# Varying a nanobody against a TIGR02646 family protein

The starting design was a 119-residue nanobody (VHH) with no reliably predicted placement on its target, a TIGR02646 family protein from Clostridiaceae. All structures and effects on binding here are a prediction model's estimates, not measurements.

Target sequence: MLKINKEQEPNFLLEYKKKYTPKSWTDYDKDNIRNKIKENILIEQEEYCPYCEKRIYDNNDGHIEHIMPRDKYPNKFQNYDNLLVSCNQKNSCGMYKKNKYDDDFINPVIDNPGDYFSYNIANGEIVPKSNDENSNKYIRASYTISILNLNCYELKEARKALIDILEVYRENYDEYDEYLQFFLDDGHNFPSLIKLYMQL

Starting nanobody: EVQLVESGGGVVQPGGSLRLSCAASGSGVTFYGMYWYRQAAGIERELIATILRGGLKLYVDSVKGRFTISRDNSENTMYLQMNSLRAEDTGLYYCAAFPSPSTTFGVYWGQGTLVTVSS

The two are predicted to dock like this:
């Protein structure tokens, strides 16, 4: 999972709220507003899904996600800090989470995901960084992995395939950080996993 | 849907040469990189050669200097030129590709082409 550094609410969103006075998310249907919001948020996220770290290169490959779901938090439907762009993967991320939420969820706007998650390089699993199953960090990480389904087959397979390549680079080149930087500059999936290898 | 199809496998004597091809088909898909793997009997599949978008190439020590990976100008066909072949190079050769970031998560695999090095 990736940290989102939210900027101030954009002026076009403030003006939309003044002009139309929306009462629910369904009122965000004028002036191409959803695409404008999505484009602005994708810049903040460096074009990654913050949940699974898939690159969202086309606006149609992502959707606006309410971190605190509208069903449980209807008054937060237009709070900019409650909005991110998730990938459209059905088996993970926002499409899998739907309206599931509690206080154990690791919110990528408020929390620092780097403090909660690591990787099992043997099998491509995302795992709690803490080894203490009774700790708050472990409980929150385990809950978040579960409700986002971050260890579904597709994600594990893709991370493991990348790990296998990164291991070959690490074993065969002393200056492999330049090759890893190429992956990051080219916008490869799973930047936090690549950065983990740069620290080794 | 993306399909990878290997070709060019066959039987060759030690010291001989083969050229493998991997053709990718599918509308609107580009790749970060393309990869050659081989699998000998009873052994797990191993990565042997890499070509990245931008032309960066990497080889494992066992094939370095003997094998050359390349890619056509369309970037839809990858090749593996295999020279100075040894009995240890016998196996099923697979191509793999990582799709561009805007498509899917998965790695695409070919079905493999058999290379047999024997006298």

Numbering is sequential along each chain, not by an antibody scheme, and residues are the nanobody's unless assigned to the target. Each step mutated the baseline, the best design up to that point.

## 1. S to G at position 102

The model suggested that this CDR3 mutation left binding about unchanged, so the baseline stayed. Neither version settled convincingly on the target, leaving no contacts to interpret.

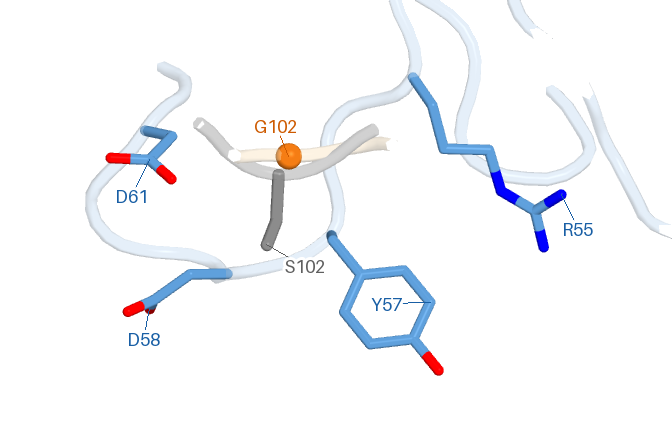
S to G at position 102 (old side chain gray, new orange), with target R55, Y57, D58 and D61 in blue. Each close-up shows one of several predicted models, with close polar atoms joined by dashes; the text follows the consensus of the predictions, so the two can differ.

## 2. L to M at position 52, S to L at position 102

The predicted effect of these CDR2 and CDR3 mutations was unfavorable, and both were dropped. Placement remained uncertain, and neither could be blamed alone.

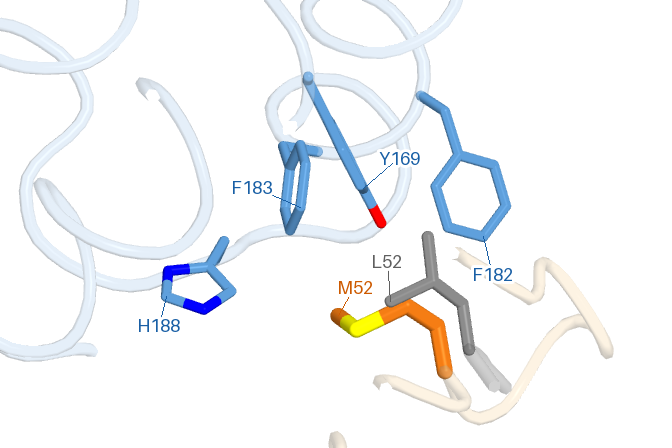
L to M at position 52, with target Y169, F182, F183 and H188.

## 3. G to D at position 33, F to L at position 98

With both mutations present, the binder's hold was expected to tighten, and the pair entered the baseline. A defined interface emerged: D33 in CDR1 hydrogen-bonded to target H188, which L98 in CDR3 grazed. A carboxylate is a good partner for histidine, although this step did not separate the two contributions.

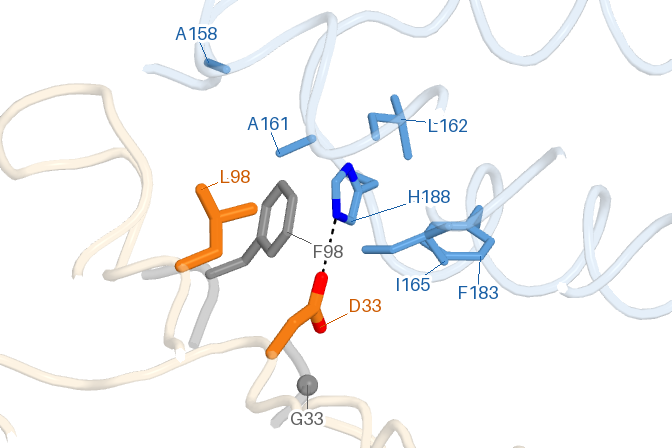
G to D at position 33 and F to L at position 98, with target A158, A161, L162, I165, F183 and H188.

## 4. D to N at position 33

Modeling suggested that N loosened binding versus the baseline, so D stayed. D33 had bonded to target H188, whereas the variant could not be placed reliably. Since N is similar in size but neutral, the charge probably mattered.

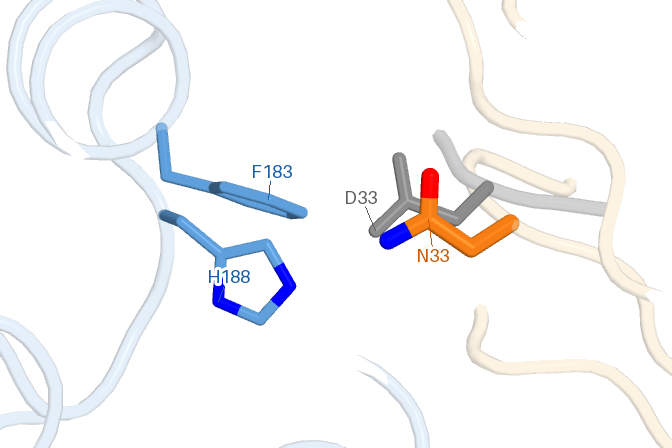
D to N at position 33, with target F183 and H188.

## 5. L to A at position 52, R to W at position 53

This CDR2 pair was computed to be unfavorable and was discarded. L52 had rested against target F182 and F183, while R53 had engaged target D186 through packing, a salt bridge and a hydrogen bond to its backbone. The variant's placement was uncertain, perhaps from losing the hydrophobic contact, the charge or both.

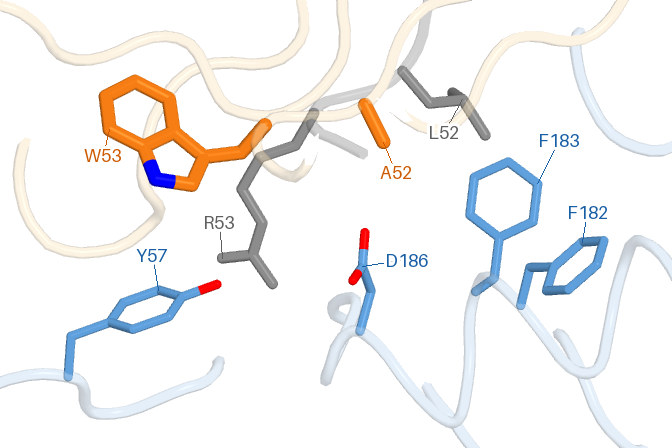
L to A at position 52 and R to W at position 53, with target Y57, F182, F183 and D186.

## 6. R to K at position 53

With K in place, the binder's grip was expected to stay about the same, and R was retained. K53 only brushed target Y57 and D186, and the T103 backbone lost its hydrogen bond to target K54. Positive charge may therefore have mattered more than arginine's exact bonds.

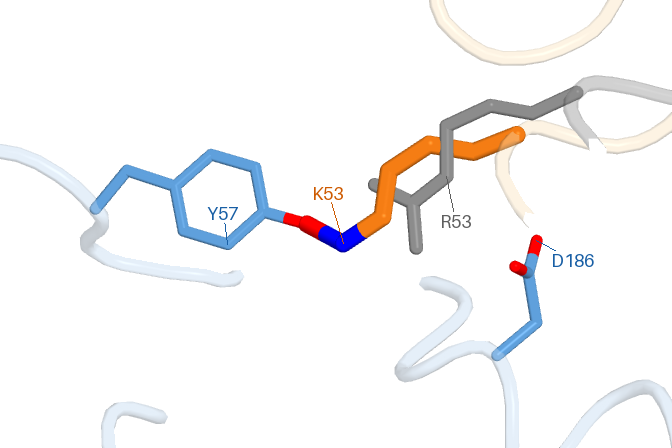
R to K at position 53, with target Y57 and D186.

## 7. Y to D at position 35, R to I at position 53

The prediction pointed to looser binding for this pair, and neither was kept. Y35 in CDR1 had packed against target I165, and R53 had paired with target D186; afterward, no dependable arrangement remained. Either placing a charge beside a hydrophobic residue or removing the salt bridge could have been responsible.

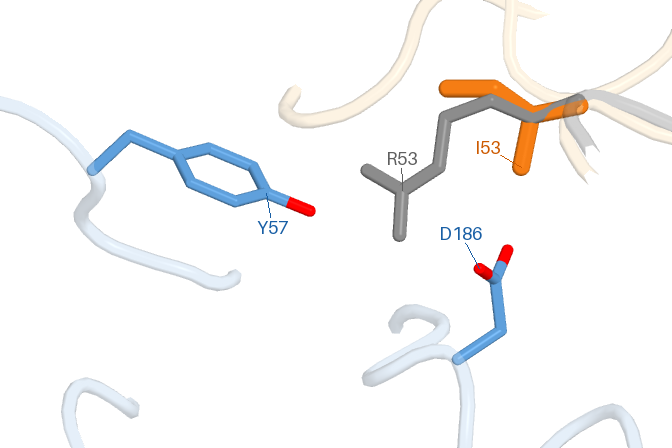
R to I at position 53, with the variant laid onto the earlier design's pose beside target Y57 and D186.

## 8. G to D at position 54

The predicted effect of this CDR2 mutation was unfavorable, so G stayed. G54 had lightly touched target F182, and with D the binder's position became unclear. A charged side chain may have suited that aromatic neighbor poorly, or the loop may have needed glycine's flexibility.

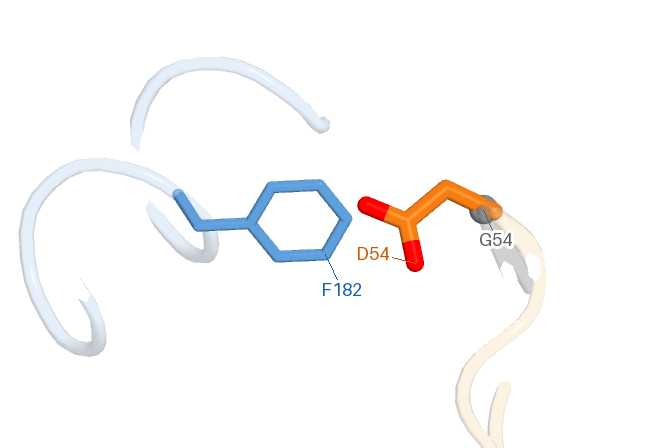
G to D at position 54, with the variant laid onto the earlier design's pose beside target F182.

## 9. Y to E at position 32

Provided this CDR1 mutation was present, the hold was expected to tighten greatly, and it joined the baseline. Y32 had only skimmed target Y57, whereas E32 packed against it and hydrogen-bonded to both target Y57 and N189. The flexible carboxylate apparently reached donors that the ring could not.

Elsewhere, D33 gained packing against target H188. L47 and T50 gave up contacts with target Y169, while target D164 gained packing from L47 and a hydrogen bond from Y37.

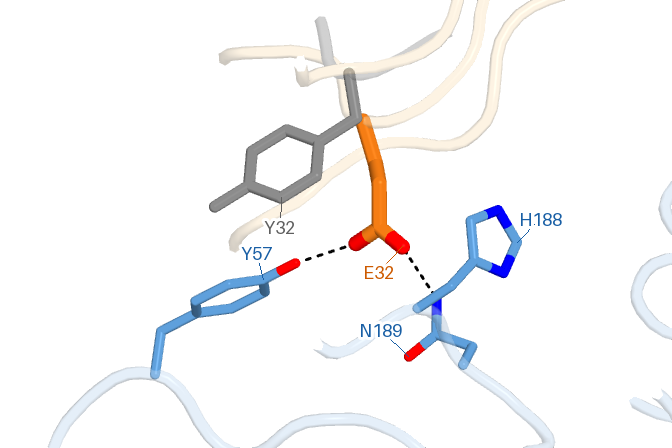
Y to E at position 32, with target Y57, H188 and N189.

## 10. V to E at position 107

The modeled complex suggested that this CDR3 mutation loosened binding, and it was dropped. V107 had leaned on target E157, but E107 lay against target A161, possibly repelled by the like charge. L47 and T50 regained their contacts with target Y169, while Y37 and L47 lost theirs with target D164, and T50 its packing with target I165.

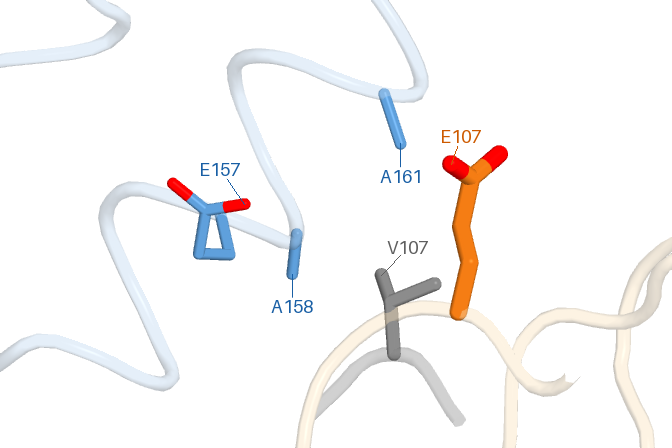
V to E at position 107, with target E157, A158 and A161.

## 11. L to T at position 58

The computed effect of this CDR2 mutation was strongly unfavorable, so L remained. L58 had nestled against target Y169 and Y173, while the variant had no trustworthy placement. Threonine was probably too small and polar for that aromatic patch.

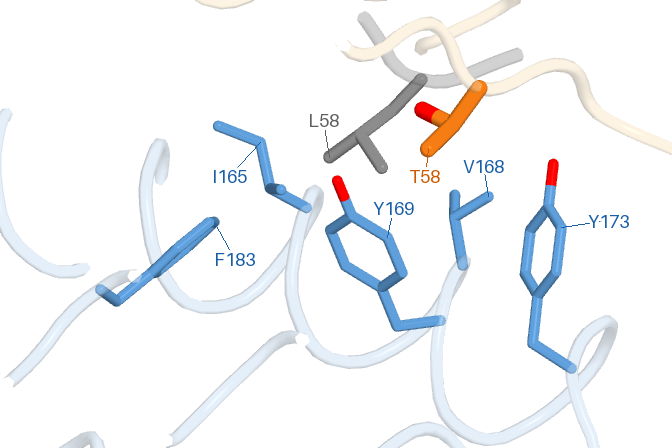
L to T at position 58, with target I165, V168, Y169, Y173 and F183.

## 12. R to F at position 53

With F present, the hold was expected to loosen, and R stayed. Despite lying near the like-charged target R55, R53 had packed against target Y57, hydrogen-bonded to it and to the target D186 backbone, and formed a salt bridge with that aspartate. F53 made no lasting contact. Given the tolerance for K, this site seemed to prefer a long, positive side chain.

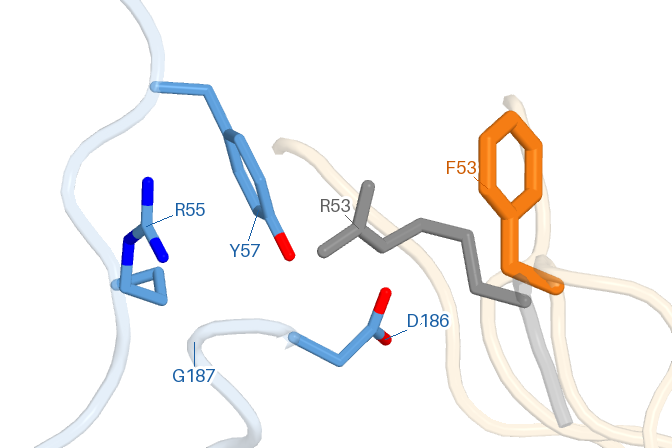
R to F at position 53, with target R55, Y57, D186 and G187.

## 13. G to K at position 106

The model indicated weaker binding for this CDR3 mutation, which was set aside. G106 had grazed target E154, yet K106 found no steady partner despite its complementary charge. Hydrogen bonds from Y37 to target D164 and W109 to target E157 disappeared, perhaps outweighing new backbone bonds from G54 to target D186 and T104 to target Q89.

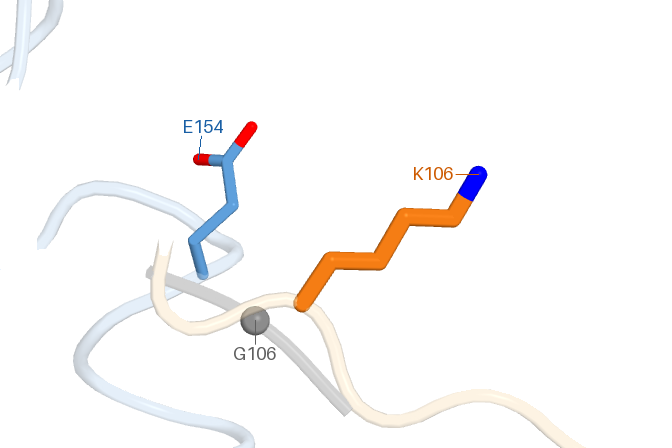
G to K at position 106, with target E154.

## 14. L to F at position 56

This CDR2 mutation was predicted to be unfavorable and was not kept. L56 had contacted target Y169, Y179 and F183; F56 met target Y179 and F182. L58 traded target Y173 for F183, and K64 lost its bond to the target N172 backbone. The larger ring may have disturbed the fit, despite new contacts from P101 to target K54 and F105 to target E154.

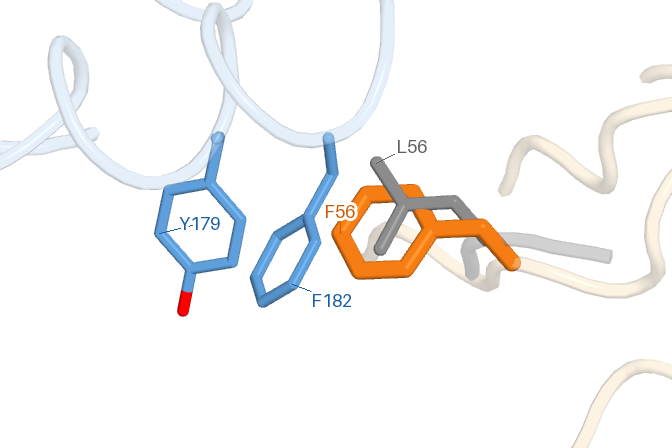
L to F at position 56, with the old binder laid onto the new pose beside target Y179 and F182.

## 15. L to I at position 58

With I in place, the hold was expected to tighten, and the mutation was carried forward. I58 kept leucine's contacts with target Y169 and Y173 and added target V168, while S102 gained packing against target D61. Isoleucine branches like threonine but is larger and nonpolar, which plausibly suited this patch.

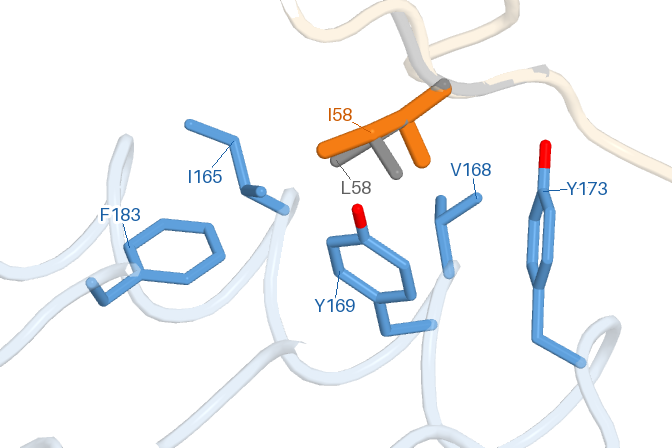
L to I at position 58, with target I165, V168, Y169, Y173 and F183.

## 16. P to T at position 101

The modeled complex suggested that this CDR3 mutation tightened binding greatly, making it part of the baseline. P101 had lacked a steady contact, and T101 only brushed target K54 and D61. Its neighbors changed more: S100 gained a backbone hydrogen bond to target K54 and packing against target Y57, while S102 shifted its packing from target D61 to K54. Removing proline's constraint probably let the loop seat itself better.

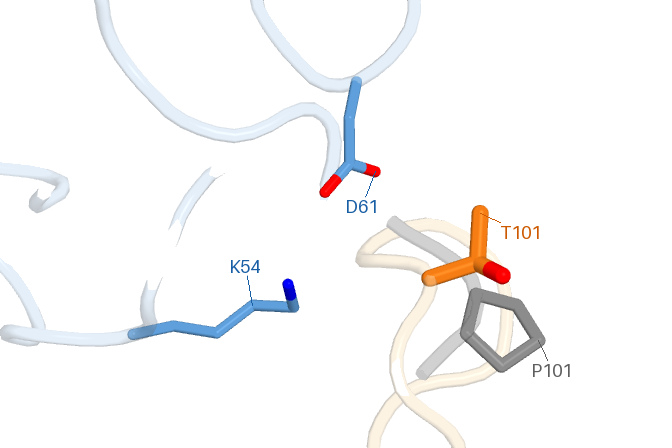
P to T at position 101, with target K54 and D61.

## 17. I to L at position 58

The predicted effect of this reversal was roughly neutral, so I stayed. L58 retained contact with target Y169 and Y173 but lost target V168. The contacts did not explain why isoleucine's earlier advantage faded once T101 was present.

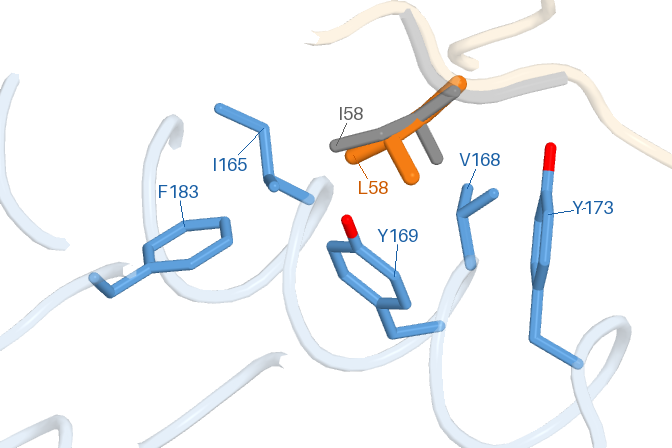
I to L at position 58, with target I165, V168, Y169, Y173 and F183.

## The resulting design and the target's preferences

The best design in the series carried E32, D33, I58, L98 and T101, and was predicted to bind far better than the start, with a confidently modeled interface.

Final nanobody: EVQLVESGGGVVQPGGSLRLSCAASGSGVTFEDMYWYRQAAGIERELIATILRGGLKIYVDSVKGRFTISRDNSENTMYLQMNSLRAEDTGLYYCAALPSTSTTFGVYWGQGTLVTVSS

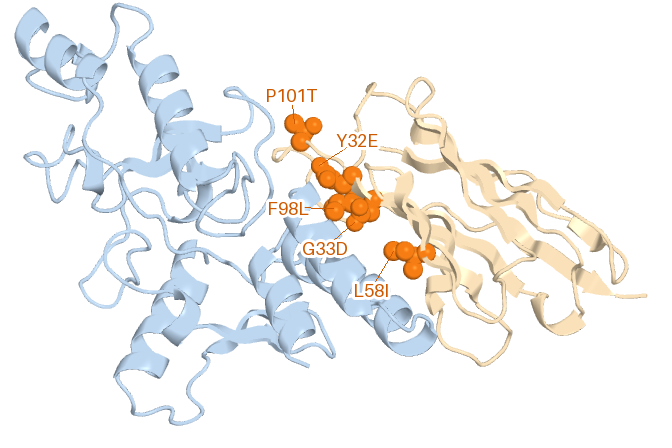
The final complex, with the target pale blue, the binder pale orange and side chains that differ from the start as orange spheres.

In CDR1, the predictions favored acidic side chains: E32 bonding to target Y57, and D33 to target H188. In CDR2, they favored R or K at position 53, although R53 ended up on target Y57 without its earlier salt bridge. They also preferred aliphatic residues against the target's aromatic surface: L over F at position 56, and I or L at position 58.

In CDR3, they favored T over P at position 101, with S100 and S102 engaging target K54. F105 against target L155 and F190, Y35 against target I165, L52 against target F183, and framework Y37 and L47 at target D164 also carried the modeled interface, though none was varied alone.

The predictions argued against neutralizing position 33, putting an aromatic ring at position 53, placing a small polar residue at position 58, or introducing D at 54, K at 106 or E at 107.